Designing an antibody Fv against Mycobacterium bovis BQ2027_MB2009

This site on the cellulose/chitin binding protein BQ2027_MB2009 from Mycobacterium bovis poses a mixed chemical problem. Its strands display tryptophans and arginines among small hydroxyl-bearing residues, so a binder has to cover aromatic surface without stranding charges or hydrogen-bonding groups.

Target sequence: ATARATLSVTSTWQTGFIARFTITNSSTAPLTDWKLEFDLPAGESVLHTWNSTVARSGTHYVLSPANWNRIIAPGGSATGGLRGGLTGSYSPPSSCLLNGQYPCT

Starting Fv: VH: QVQLVQSGAEVKKPGASVKVSCKASGYTFTYASTHWVRQAPGQGLEWMGYIFPDDGETKYHQNFKDRVTMTRDTSISTAYMELSRLRSDDTAVYYCARGPYGGDPDDDEPYWGQGTTVTVSS VL: DIVMSQSPSSLSASVGDRVTITCKSSQSLYNIHTGRNELAWYQQKPGKSPKLLIYWASTRASGVPDRFSGSGSGTDFTLTISSLQPEDFATYYCQQYYGDWTFGQGTKLEIK

Structure prediction before any mutation:
Amino acid sequence: ATARATLSVTSTWQTGFIARFTITNSSTAPLTDWKLEFDLPAGESVLHTWNSTVARSGTHYVLSPANWNRIIAPGGSATGGLRGGLTGSYSPPSSCLLNGQYPCT
Amino acid sequence: QVQLVQSGAEVKKPGASVKVSCKASGYTFTYASTHWVRQAPGQGLEWMGYIFPDDGETKYHQNFKDRVTMTRDTSISTAYMELSRLRSDDTAVYYCARGPYGGDPDDDEPYWGQGTTVTVSS
Amino acid sequence: DIVMSQSPSSLSASVGDRVTITCKSSQSLYNIHTGRNELAWYQQKPGKSPKLLIYWASTRASGVPDRFSGSGSGTDFTLTISSLQPEDFATYYCQQYYGDWTFGQGTKLEIK
Repeated sequence: ATARATLSVTSTWQTGFIARFTITNSSTAPLTDWKLEFDLPAGESVLHTWNSTVARSGTHYVLSPANWNRIIAPGGSATGGLRGGLTGSYSPPSSCLLNGQYPCT
Repeated sequence: QVQLVQSGAEVKKPGASVKVSCKASGYTFTYASTHWVRQAPGQGLEWMGYIFPDDGETKYHQNFKDRVTMTRDTSISTAYMELSRLRSDDTAVYYCARGPYGGDPDDDEPYWGQGTTVTVSS
Repeated sequence: DIVMSQSPSSLSASVGDRVTITCKSSQSLYNIHTGRNELAWYQQKPGKSPKLLIYWASTRASGVPDRFSGSGSGTDFTLTISSLQPEDFATYYCQQYYGDWTFGQGTKLEIK
């Protein structure tokens, strides 16, 4: 794949979690206007994002770039993250896709 | 360099309030919680609570929940802790500290302010 | 609240000695989602703020000498100082940060 994303939890506590994403462009052309989407289980939500903006539809979330990381140069990456809300036990995001095409790794 | 720089020492009378500031630099203030911890003379470390600067959400330890208010001003990257109805046993050094940081996995260690001495005496 | 119990409360040792300090938590500090133990060790000298030595149970903080090491997982953790130096005489605290923060009661390390 010429592009890939990771979305990994880095901290959890009783009422929340922090996760980070990295979007990597391994192609020879700029990657523009990327989108990272995923589902969260019941009891989890996105409260805030950084280096991105977020849209929600039910349990589905779409992260879009900030103005300054909208274009990822060949061989480059963009990073960011989110703070999530949590009730109950943490479960990782599911159905994670970059640009509707590349499953997260 | 990550720094947390706190306001100076305070002397207060019983029944008064104190507000301690904690200015963050060297990291993105809204990407980590800010915790408050105190230490009375000769005693151990006592956690008071935290604030998440992004939305102002707080959690207070039960021992302080009726008397403490934690706030922040994101425009100057500063957290505040106000303790009201002071008693002599609130005499302590008050520290702010950074919680888990979401901005850089290589920069995820806790950092502490220098401490603010608050003395409560008649 | 997660309770943190340190042992011993104090000890005397000589320069060059190997010292171990233990810390037990009332519940596991291992986070299965991150693969990390949410435990830290601090050094504190009189009149100074706590200085971080170890986080994630075993990772040395920046600038901390190799003689300090942390080990353990779950509920049982150990700080080891392999060869004491004069500047190591201080009070040591363990801390959990899995949720709300709690600290051990401290271990005072004194020169013999």

All structures and binding effects here are computed, and confirming them would take experiments. HC and LC mark the binder's heavy and light chains, numbered sequentially rather than by an antibody scheme. Residues without a prefix are the target's.

At the start, HC F52 lies against W13 and R83, while HC D54, HC D55 and HC E57 form salt bridges with R83. CDR-H3 meets S11 and R20, and CDR-L1 meets V9, T10, T12 and Y90. Each round modifies the working design, meaning the best so far, and is compared with it.

Round 1. HC G103N replaces a CDR-H3 glycine whose backbone hydrogen-bonds to R20. The substitution seems to leave predicted affinity intact and is not kept. The asparagine packs against W50 and hydrogen-bonds to it, but the backbone bonds from HC positions 102 and 103 to R20 disappear, suggesting an even trade.

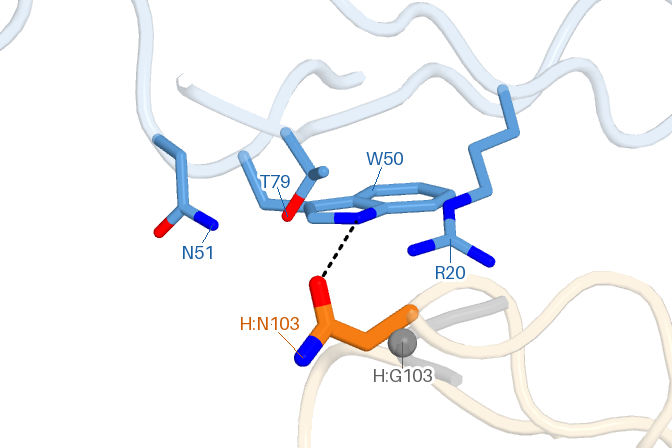
HC G103N near R20, W50 and N51, with the old side chain gray, the new one orange and target residues blue. Throughout, dashed lines are the polar contacts of just the one model drawn; the text follows the consensus of the predictions, so the two can differ.

Round 2. HC Y31D changes a CDR-H1 tyrosine that rests on W50 and hydrogen-bonds to N51. The modelled interface is plausibly a little less stable, so tyrosine stays. Aspartate still touches W50 and bonds to H48 instead of N51. A small carboxylate probably covers the indole less well than a ring does.

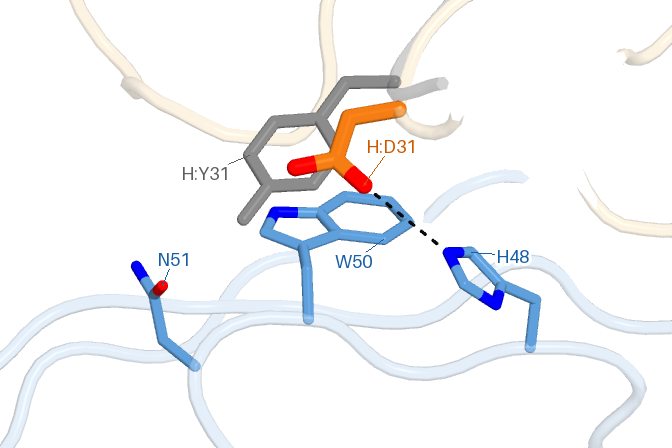
HC Y31D beside H48, W50 and N51.

Round 3. HC D54Q neutralizes a CDR-H2 aspartate that touches H48 and pairs with R83. This variant is predicted to bind much like the working design and is set aside. Glutamine keeps the H48 contact and hydrogen-bonds to R83. With two other acids on that arginine, this charge appears dispensable.

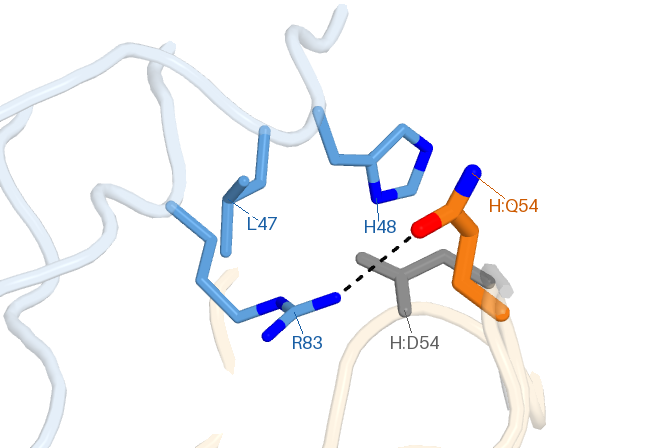
HC D54Q with L47, H48 and R83.

Round 4. HC G102P puts proline at a CDR-H3 position that bonds to R20 through its backbone. Computed affinity seems about the same, and glycine stays. Proline preserves that bond and adds packing on I18 and W50. Losses elsewhere, including the contact between HC P105 and R20, may cancel the benefit.

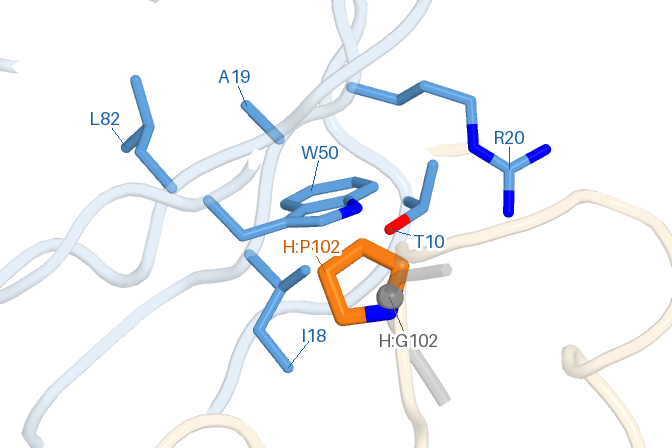
HC G102P among I18, R20 and W50.

Round 5. HC F52W enlarges the CDR-H2 ring on W13 and R83, while LC T34S trims a CDR-L1 residue touching V9 and T10. The predicted interface is plausibly as stable as before, and neither is adopted. Tryptophan keeps both partners and reaches I18, whereas serine retains only T10. Both look tolerated, though opposing effects could be hidden.

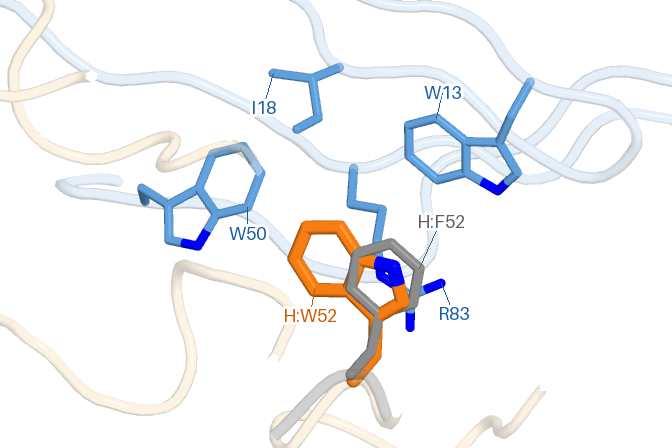
HC F52W with W13, I18, W50 and R83.

Round 6. HC F52D swaps that same ring on W13 and R83 for an acid, and LC Y98Q replaces a CDR-L3 tyrosine that grazes T12 and W13. With this pair, the Fv is predicted to bind far more loosely, so both are dropped. The pose is too uncertain to assign contacts. Losing aromatic packing at HC 52 is a reasonable suspect, but the two effects cannot be separated.

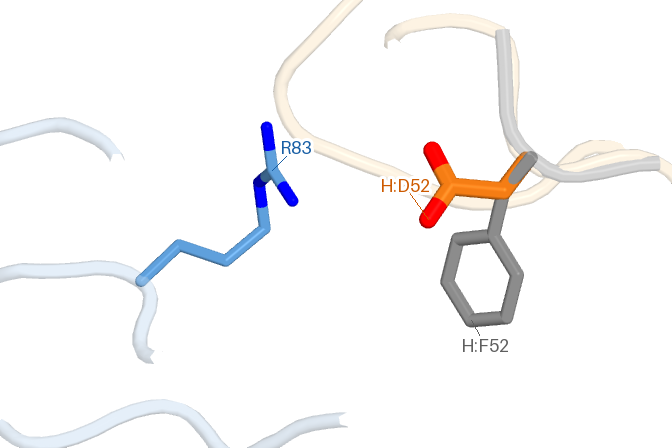
HC F52D near R83, with the old binder laid onto the new pose.

Round 7. HC D54E lengthens the acid contacting H48 and R83, and LC Y98L replaces the tyrosine skimming T12 and W13. Together they seem to leave modelled affinity intact and are not carried forward. Glutamate keeps the salt bridge and adds a hydrogen bond to H48, while leucine only brushes T12. HC 54 apparently accommodates a longer polar side chain.

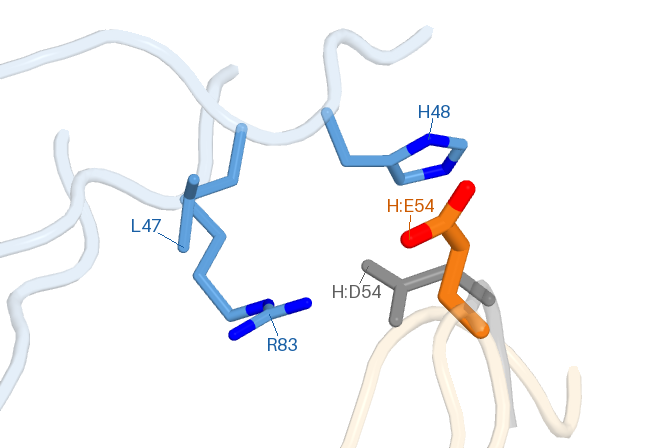
HC D54E beside L47, H48 and R83.

Round 8. LC H33I removes a CDR-L1 histidine that lies against Y90 and hydrogen-bonds to its backbone. The computed interface is plausibly less stable, so histidine stays. Isoleucine touches V9, T12 and Y90, but its side chain cannot hydrogen-bond, and neighbouring LC T34 loses V9 and T10. The new hydrophobic contact probably fails to repay those losses.

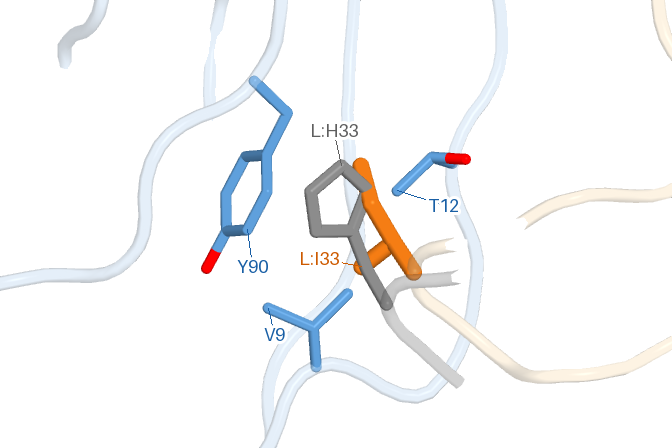
LC H33I with V9, T12 and Y90.

Round 9. LC N31W replaces the CDR-L1 asparagine that hydrogen-bonds to T12. This Fv is expected to bind more loosely and is discarded. No reliable pose emerges, so it is only a guess that the indole is too bulky for a spot suited to a small polar group.

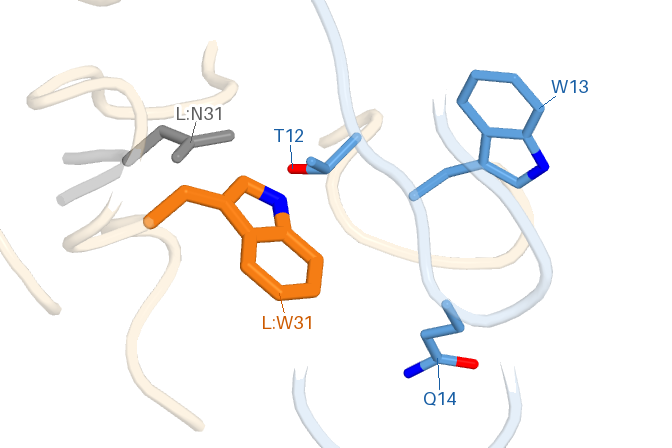
LC N31W near T12, W13 and Q14.

Round 10. HC E109K and HC P110G alter two CDR-H3 residues with no lasting target contact. The pair seems to enhance predicted affinity, and both enter the working design. Neither new residue engages the target, although HC P105 gains packing on T10. The charge reversal or the freer backbone might help the loop settle, but the contacts explain little and neither substitution can take sole credit.

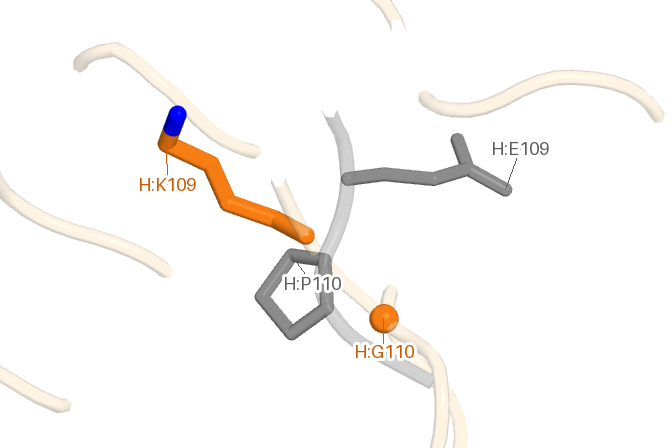
HC E109K and HC P110G, with no target residue close enough to draw.

Round 11. HC K59S shortens a CDR-H2 lysine that hydrogen-bonds to Q14. The modelled interface is plausibly just as stable, and lysine remains. Serine makes no persistent contact, but HC Y50 picks up W13 and T15, which may make up for the missing bond.

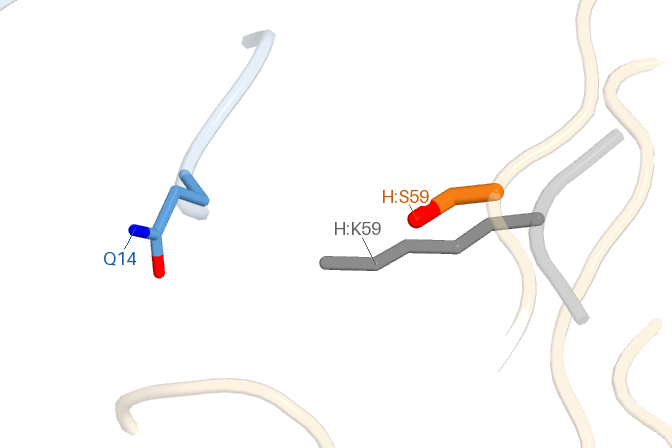
HC K59S beside Q14.

Round 12. HC P100D replaces a CDR-H3 proline in marginal contact with S11 and I18, and LC D100G removes a CDR-L3 acid that just reaches Q14. Predicted binding is about that of the working design, so neither is kept. The new aspartate hydrogen-bonds to S11 and packs there, while glycine makes no steady contact. HC D104 gains a salt bridge to R20 as HC P105 loses T10 and R20, possibly another balanced exchange.

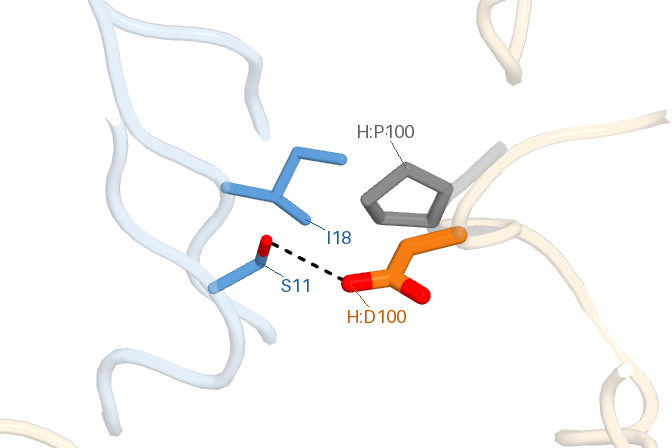
HC P100D with S11 and I18.

Round 13. HC G102M adds a long side chain to the glycine whose backbone now bonds to R20 and W50. It seems to leave computed affinity intact and is not adopted. Methionine keeps the backbone bond to R20 and lies across R20, W50, G80 and G81. As with proline, there is apparently room here but little reward for filling it.

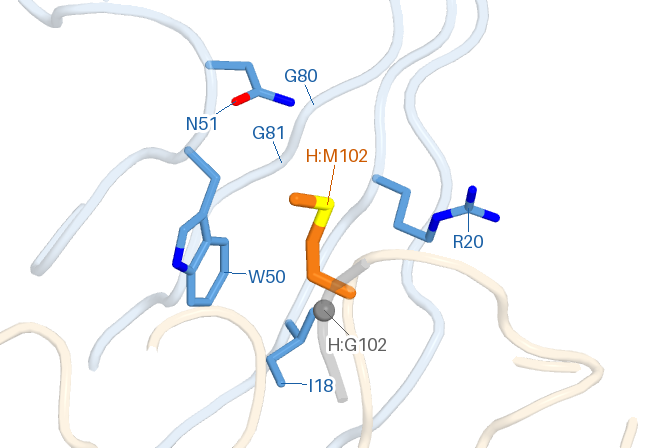
HC G102M among R20, W50, G80 and G81.

Round 14. HC K59H exchanges the lysine bonded to Q14 for histidine. The predicted interface is probably less stable, though this is uncertain, and lysine stays. Histidine still bonds to Q14, but HC G103 loses its backbone bond to R20 and HC P105 leaves T10. Since serine is tolerated, these shifts are a likelier cause than the lost charge.

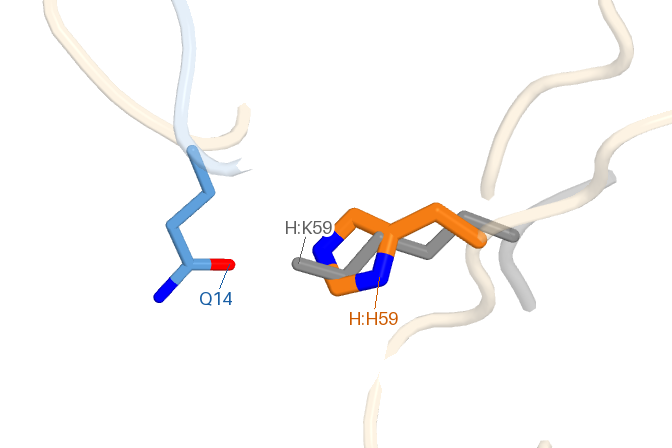
HC K59H next to Q14.

Round 15. HC P100Y puts an aromatic ring in place of the proline that skims S11 and I18. This Fv is predicted to bind more tightly and becomes the working design. Tyrosine packs against W13, with no other contacts changing. The likely gain is extra coverage of the indole at no cost to existing interactions.

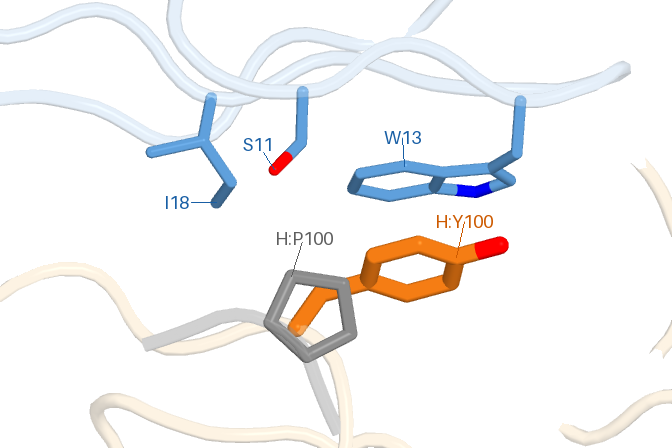
HC P100Y with S11, W13 and I18.

Round 16. HC K59V replaces the lysine bonded to Q14, and HC P105W replaces a CDR-H3 proline resting on T10 and R20. The computed interface is plausibly less stable, so both are dropped. Valine hardly reaches T15, and tryptophan contacts R20 but not T10. Proline may help shape the loop, although either substitution could be responsible.

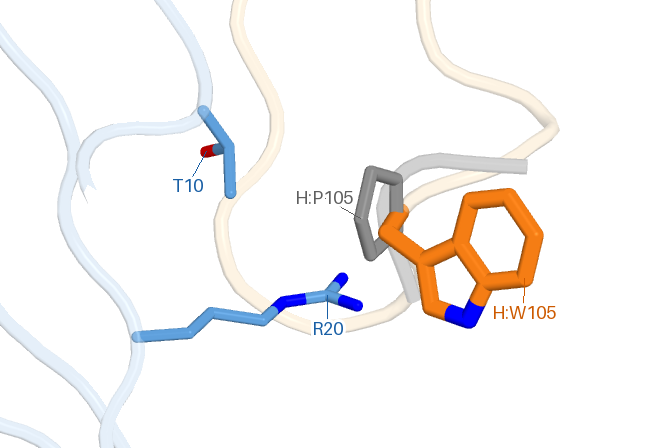
HC P105W near T10 and R20.

Round 17. LC D100T changes the CDR-L3 aspartate, which by now has no steady target contact. It seems to enhance modelled affinity and joins the working design. Threonine makes no steady contact either, but HC Y100 gains S11 and I18, and LC N31 adds a bond to the T12 backbone. Hydrogen bonds to Q14, T15 and the Y90 backbone are lost. The benefit looks indirect, perhaps a small reseating of the Fv.

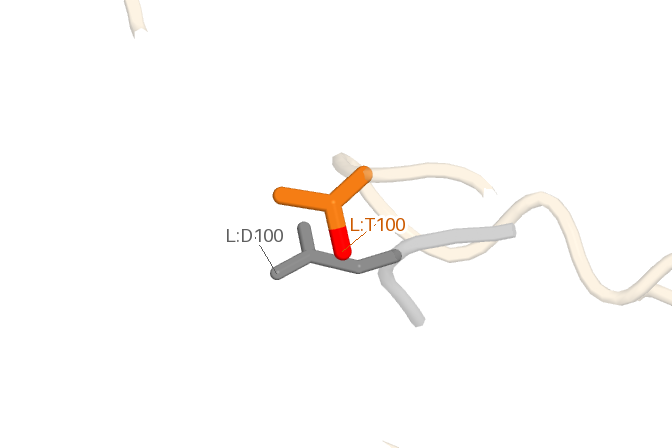
LC D100T, with no target residue near enough to draw.

Round 18. LC Y98L, this time alone, replaces a tyrosine that now packs against W13 and Q14. The variant is expected to bind more loosely, so tyrosine stays. Leucine holds no contact, and LC N31 loses its bond to the T12 backbone. The contrast with round 7 suggests that the ring matters once it is seated, although that round also included HC D54E.

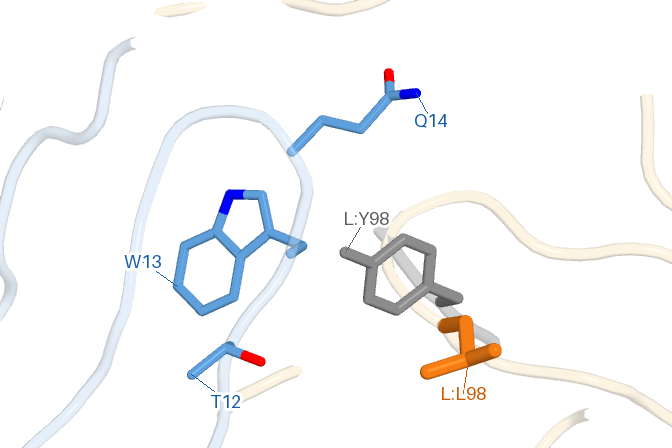
LC Y98L beside T12, W13 and Q14.

The best design overall comes from round 17 and carries HC P100Y, HC E109K, HC P110G and LC D100T. It is predicted to bind far better than the start, with a confidently modelled interface.

Final Fv: VH: QVQLVQSGAEVKKPGASVKVSCKASGYTFTYASTHWVRQAPGQGLEWMGYIFPDDGETKYHQNFKDRVTMTRDTSISTAYMELSRLRSDDTAVYYCARGYYGGDPDDDKGYWGQGTTVTVSS VL: DIVMSQSPSSLSASVGDRVTITCKSSQSLYNIHTGRNELAWYQQKPGKSPKLLIYWASTRASGVPDRFSGSGSGTDFTLTISSLQPEDFATYYCQQYYGTWTFGQGTKLEIK

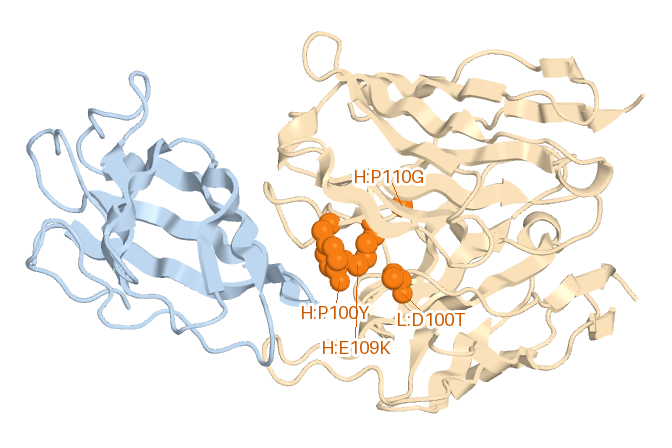
The whole final complex, with the target pale blue, the binder pale orange and side chains that differ from the start as orange spheres.

For this target, the predictions favor aromatic rings around W13, supplied by HC F52, HC Y100 and LC Y98, with a milder preference for tyrosine over aspartate at HC 31 against W50. R83 is met by acids at HC 54, 55 and 57, though a neutral amide serves about as well at HC 54. R20 is met by the HC G103 backbone and by HC P105, which also covers T10. Along T12 and Y90, the favored residues are polar: asparagine at LC 31 and histidine at LC 33. Away from direct contact, the models prefer HC K109 with HC G110, and threonine over aspartate at LC 100.

The predictions argue against hydrophobic replacements at LC 31 and 33, removing the rings around W13, combining HC K59V with HC P105W, and probably histidine at HC 59. The larger side chains tried at HC 102 and 103 add contacts without improving predicted affinity, so weigh each new contact against what the rest of the interface gives up.